Student: A tyrosine in a proline-rich loop marks this site on an Aspergillus polymerase nucleotidyl transferase domain-containing protein.

The target sequence is: MNTTCLPDDILDAALESAAETLIQCLRTMPELQGAKVAIVGGMAVRHHLKNHRPTSDVDVLLFRPDRPIDYQLMRKQLVSRFSGLFKERAEPLFFKYKRTDNLKNRRKAKKSHLVQVDIIPDYLPPYLPAQAMALEDVDRGHLPFVDPLDLLAYKVHCSSMRSSLDKRNLDAEDAVGLWRTFYGQEYVPLSEEQRDAIASGVDLMAEYSRSCRLRKWRLRQWVNA

The starting 63-residue minibinder is: MSWREVAAHWLRYFGYSREDIASLVAELADTLGPAYSDTELGAAERRRIRREVRRAIRRRRRR

Backbone model:
Amino acid sequence: MNTTCLPDDILDAALESAAETLIQCLRTMPELQGAKVAIVGGMAVRHHLKNHRPTSDVDVLLFRPDRPIDYQLMRKQLVSRFSGLFKERAEPLFFKYKRTDNLKNRRKAKKSHLVQVDIIPDYLPPYLPAQAMALEDVDRGHLPFVDPLDLLAYKVHCSSMRSSLDKRNLDAEDAVGLWRTFYGQEYVPLSEEQRDAIASGVDLMAEYSRSCRLRKWRLRQWVNA
Amino acid sequence: MSWREVAAHWLRYFGYSREDIASLVAELADTLGPAYSDTELGAAERRRIRREVRRAIRRRRRR
Repeated sequence: MNTTCLPDDILDAALESAAETLIQCLRTMPELQGAKVAIVGGMAVRHHLKNHRPTSDVDVLLFRPDRPIDYQLMRKQLVSRFSGLFKERAEPLFFKYKRTDNLKNRRKAKKSHLVQVDIIPDYLPPYLPAQAMALEDVDRGHLPFVDPLDLLAYKVHCSSMRSSLDKRNLDAEDAVGLWRTFYGQEYVPLSEEQRDAIASGVDLMAEYSRSCRLRKWRLRQWVNA
Repeated sequence: MSWREVAAHWLRYFGYSREDIASLVAELADTLGPAYSDTELGAAERRRIRREVRRAIRRRRRR
């Protein structure tokens, strides 16, 4: 079952349930002691930007500063230990979401929707966020969204790397939205890693923009200030 | 993980096909030469390889 057919409010609930359940399951795994976690990608953008475009995947960055995580083994253990909640289909990992509005009908209560979840390893982003939350500190009912400045840096970088023109443009518009909302009229100090990630992609992002606005607000000038 | 495995994972994540990944990794191997091994890489080596992946993508788009 594909979640893209769901109304937006049901889709948002499905993504939140998937993210919370995944993080709470990871939190129970002793092999992840000392790990840090952050929600990234489109779900994080939708959290920081009101009325932003819907998204269909959960992206969770999981890393450990002192000792690397064996991501293949961890994924096998997650699916084996929590097989009622997660399944694999070849490469993608899915969370089995049951809609709460179906619970009154026993046939509908058995139906689940697959929500794609991606566990992002420490080598995939251009750098690791300094303010990521310790996995053990994520309480039930809370979602550890990445800082909007790191999210902006990640979106600029990803926009430069995507194979699909449509996805490049979506990442670019996400980055513009974050910049306008949080940083566009105000100097904000960037770490060396933040600056490097933005600088790496800003020129290529500008080449792919469908809108002149990306060129006019000139992220390059802001990064170099 | 080897530099080839890391580069392939980046390219899959960014939506490149299996055929494009194979082609890009071969191009990268020529560009990087024998200086890079198939053993586990540190952060500095990963940053170098990421720059070369980005350059290879850019070259491909200009054709």

Tutor: Every structure and binding effect here is computed rather than measured. Edits refer to the binder, and each variant is compared with the reference, the best design so far.

Student: What does R12K+Y16V do to the interaction?

Tutor: It is predicted to loosen it greatly. In the binder's first helix, R12 forms a salt bridge with target E91; in the following loop, Y16 hydrogen-bonds to target M161's backbone. The variant cannot be placed reliably, so its contacts offer no explanation.

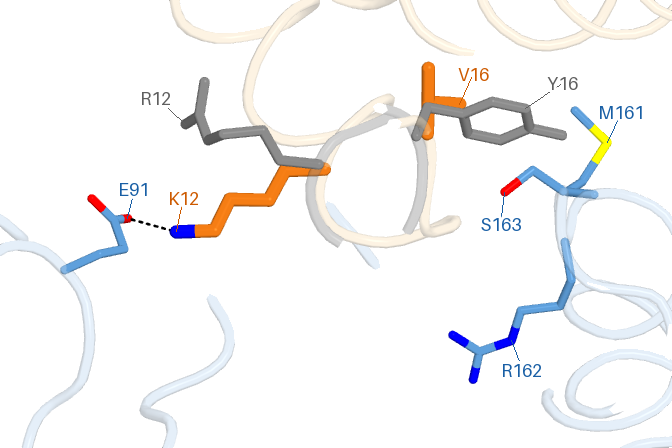
R12K+Y16V beside target E91, M161, R162 and S163, with old side chains gray, new ones orange and target residues blue. Throughout, dashed lines are the polar contacts of just the one model drawn; the text counts only contacts that most of the models share.

Student: Gain, loss or no change from R50Y+R61M?

Tutor: A predicted loss. Both third-helix positions keep their packing, but 50 loses hydrogen bonds to the backbone of target Y123, L124 and P125, and 61 to that of S160 and R162. Packing alone may leave those loops poorly satisfied.

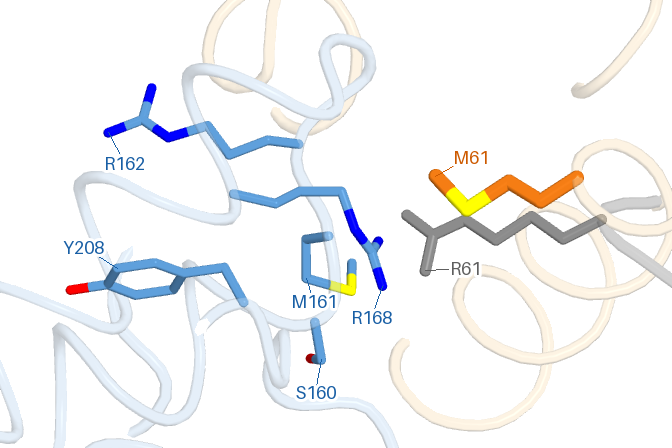
R61M beside target S160, R162 and R168.

Student: Should we expect R12H+R58Y to improve the binder?

Tutor: No, expect no meaningful change. Histidine replaces the salt bridge to target E91 with a hydrogen bond, while tyrosine rests against target L204 as arginine does.

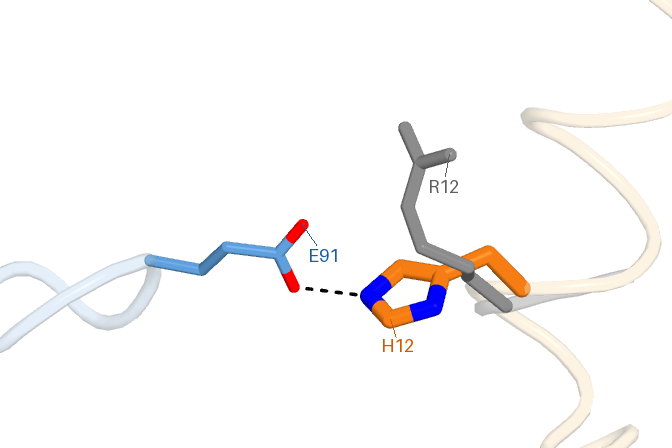
R12H beside target E91.

Student: What does Y13L+Y16F do?

Tutor: It sharply loosens the modelled interaction. Leucine keeps target L124 but misses I120. Phenylalanine, lacking a hydroxyl, loses the bond to target M161, along with contact with R162. Neither edit can be blamed alone.

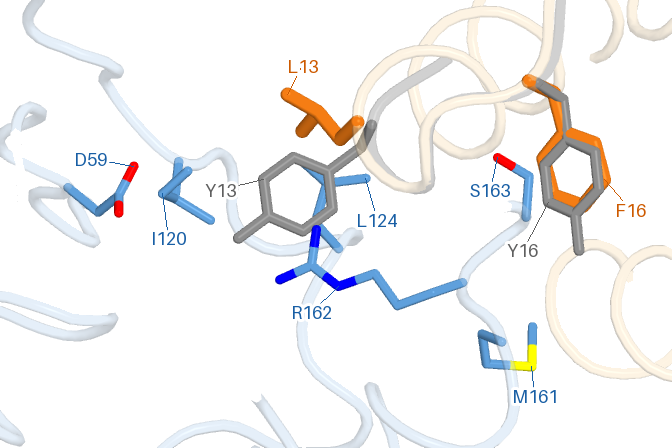
Y13L+Y16F beside target I120, L124, M161 and S163.

Student: Is R54M+R58V a gain, a loss or neither?

Tutor: A predicted gain, and this becomes the reference. Position 54 keeps target M161 and trades S200 and L204 for H157, while valine still covers L204. Nonpolar side chains may suit this largely hydrophobic patch. Binder W10 also reaches target M161, and binder R62 pairs with target E207.

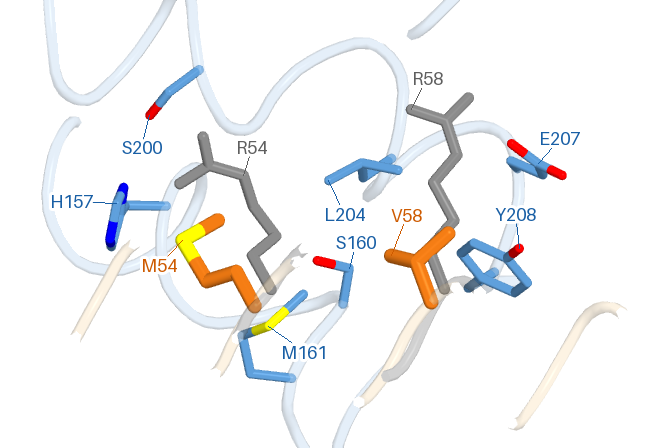
R54M+R58V beside target H157, M161, S200 and L204.

Student: Would Y16W+R50H improve on that?

Tutor: No, expect a decline. Tryptophan preserves tyrosine's contacts, but histidine exchanges backbone bonds with target Y123, P125 and P126 for bonding to L124, and loses H157. That shift may contribute, as may the vanished salt bridge to target E207.

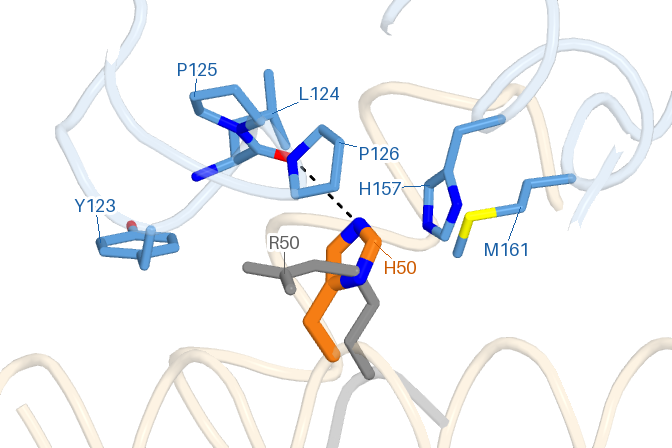
R50H beside target Y123, L124, P125, P126 and H157.

Student: How does W10I+R50H affect the interaction?

Tutor: It tightens it in the prediction, so both edits join the reference. Isoleucine gives up bonding to target L124's backbone and touching M161, and lies against Y123 and L124. Histidine now hydrogen-bonds to target H157 and Y123's backbone, nestling along L124, P125 and P126. Perhaps the smaller residue at 10 lets histidine settle differently.

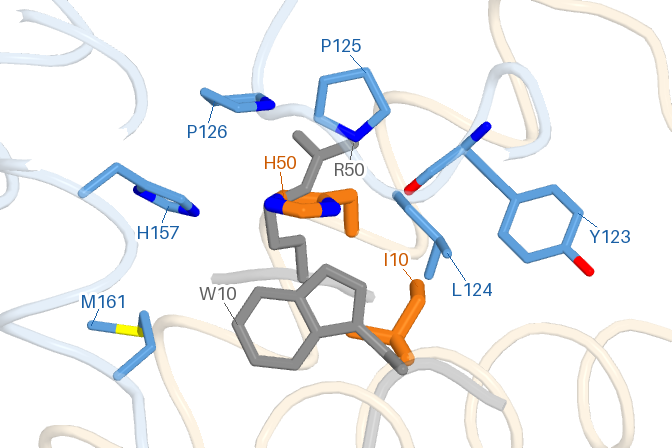
W10I+R50H beside target Y123, L124, P126 and H157.

Student: Gain, loss or no change from F14A+Y16K?

Tutor: A computed loss. Alanine keeps the backbone bonds to target S163 but cannot reach C158 and R162 as the ring does. Lysine bonds to target S163, abandoning tyrosine's packing and its bond to M161. Removing both rings probably leaves this loop poorly covered.

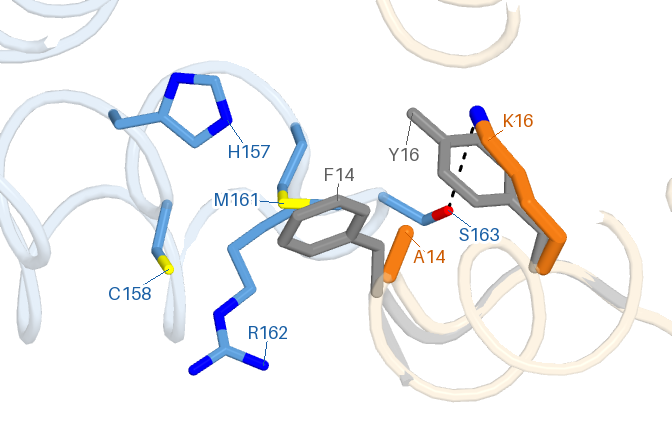
F14A+Y16K beside target C158, M161, R162 and S163.

Student: Should R46K+M54K help?

Tutor: No, expect much the same binding. K46 retains the salt bridge to target D122, though it loses P68. K54 leaves target H157 but keeps M161 and hydrogen-bonds to S200, plausibly an even trade.

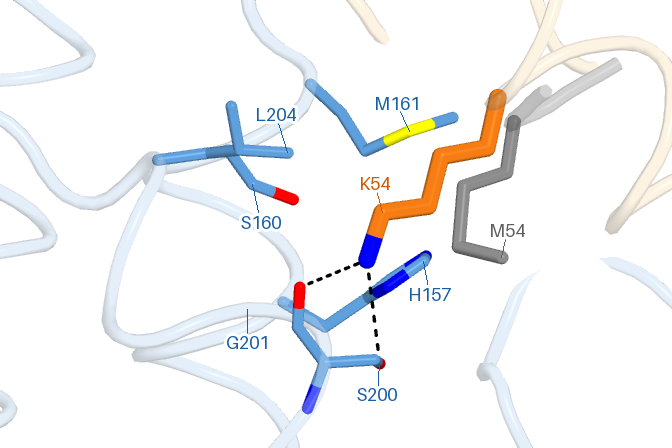
M54K beside target H157, M161 and S200.

Student: What happens to the interaction with I10K+Y13F?

Tutor: It is predicted to loosen. Lysine bonds to the backbone of target Y123 and L124 but no longer packs against Y123, and binder H50 loses its own bond there. Phenylalanine keeps target L124 and adds I120. Lysine may be competing with H50, though the edits are not separated.

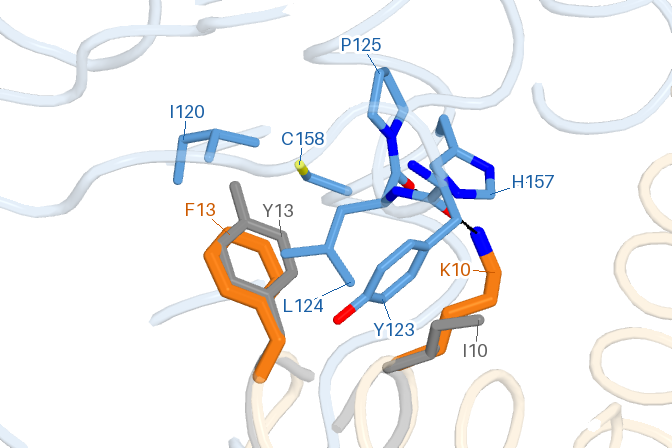
I10K+Y13F beside target I120, Y123 and L124.

Student: Gain, loss or neither with R12K+R46K?

Tutor: No predicted change. The lysines preserve the salt bridges to target E91 and D122. This casts suspicion on Y16V in the earlier R12K variant, although the reference differs.

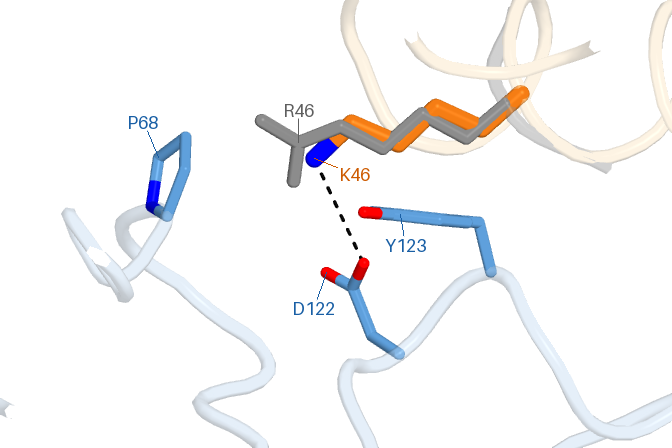
R46K beside target P68, D122 and Y123.

Student: If we introduce Y13E+R61H, should binding improve?

Tutor: No, expect it to stay level. Glutamate still touches target L124. Histidine loses the bond to target S160's backbone and only grazes the surface, but removing a positive charge near target R168 may compensate, as may binder R62 pairing with target E207 again.

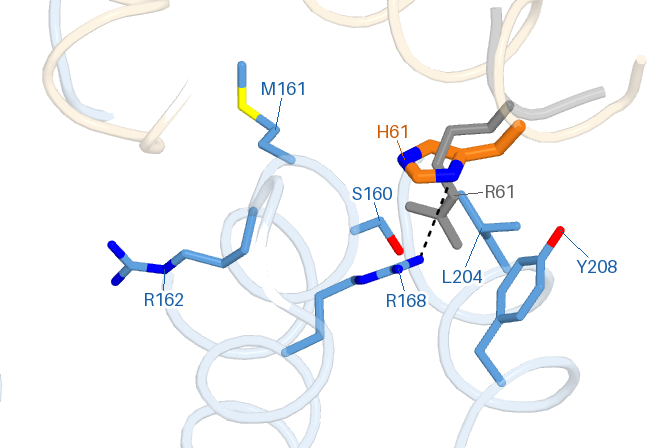
R61H beside target S160, R162, R168 and L204.

Student: What does Y16H+R61K do?

Tutor: Nothing notable; the modelled interaction holds. Both replacements can donate hydrogen bonds, and they keep those to the backbone of target M161 and S160, respectively.

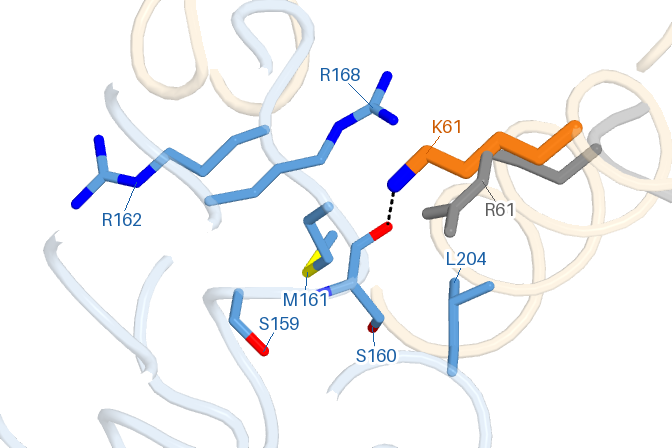
R61K beside target S160, R168 and L204.

Student: Is H9F+I57L a gain, a loss or no change?

Tutor: No change is predicted. Phenylalanine loses the hydrogen bond to target Y123 but still lies against it and P121, suggesting that packing matters more here. Leucine takes over isoleucine's contact with target M161.

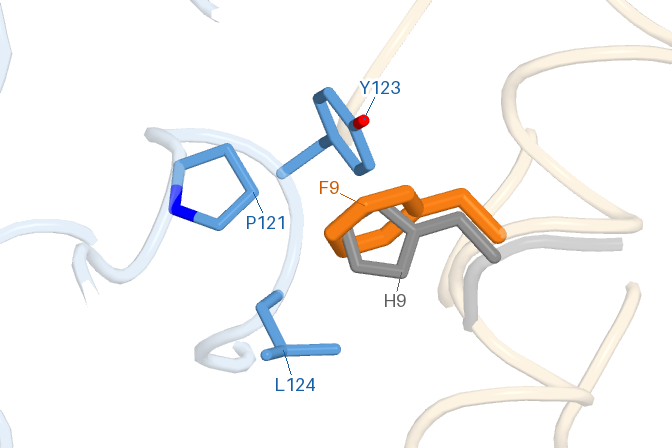
H9F beside target P121, Y123 and L124.

Student: Should we expect improvement from H9A+H50R?

Tutor: No, expect weaker binding. Alanine loses target P121 and the bond to Y123. Arginine bonds to target L124's backbone in place of histidine's bonds to Y123 and H157. Either change could weaken the hold on this loop.

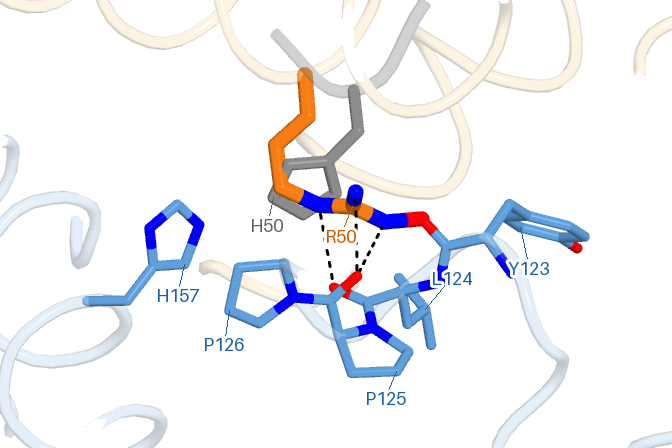
H50R beside target Y123, L124, P126 and H157.

Student: How does R46Q+V58I affect the interaction?

Tutor: It loosens in the prediction. Neutral glutamine keeps target Y123 but loses P68 and the D122 salt bridge, while isoleucine hardly meets target L204. Since lysine at 46 is tolerated without that proline contact, charge is a plausible cause, though V58I may contribute.

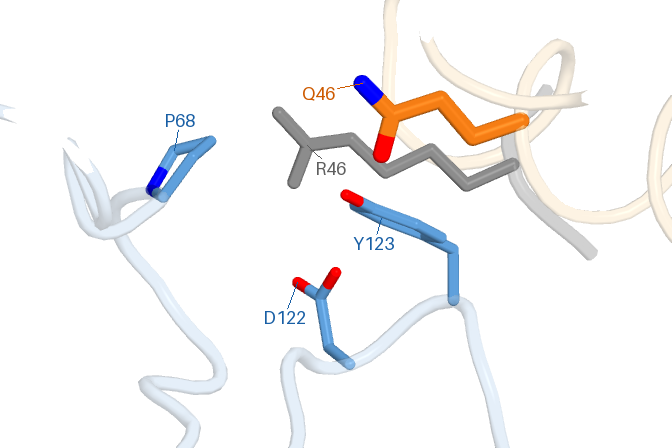
R46Q beside target P68, D122 and Y123.

Student: Gain, loss or no change from R12Y+Y16F?

Tutor: No computed change. Tyrosine leans on target E91 without a salt bridge, and phenylalanine covers target R162 and S163 without bonding to M161. Both polar contacts appear dispensable here, so the missing hydroxyl alone seems unlikely to explain Y13L+Y16F.

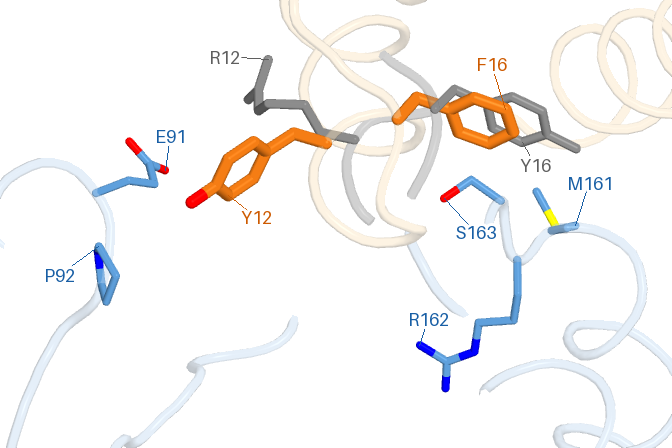
R12Y+Y16F beside target E91, M161, R162 and S163.

Student: Which design comes out best overall?

Tutor: The one carrying W10I+R50H+R54M+V58I's valine counterpart, that is, W10I+R50H+R54M+R58V. It has a confidently modelled interface and is predicted to bind far better than the start.

Its sequence is: MSWREVAAHILRYFGYSREDIASLVAELADTLGPAYSDTELGAAERRRIHREVMRAIVRRRRR

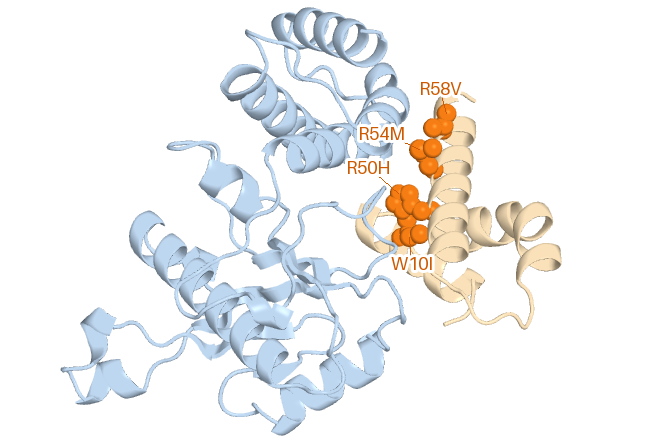
The final complex, with the target pale blue, the binder pale orange and the side chains of W10I+R50H+R54M+R58V as orange spheres.

Student: What does this target want from a binder?

Tutor: The predictions favor close coverage of two loops, though paired edits make individual preferences tentative. Around target Y123 and L124, they favor a ring at binder position 9, isoleucine at 10 together with histidine at 50, and a positive side chain at 46 facing target D122.

Along target M161 to S163, they favor rings at binder positions 14 and 16, with the binder's backbone bonding to target S163. Nearby, they favor methionine or lysine at 54, isoleucine or leucine at 57, and valine at 58 against target L204. Binder positions 12 and 61 accept several side chains, while 13 gives mixed results.

The predictions argue against stripping the rings from 14 and 16, and cast doubt on lysine at 10, tyrosine at 50 and a neutral residue at 46. They also favor judging neighbors together, since histidine at 50 appears in both a predicted loss and a predicted gain.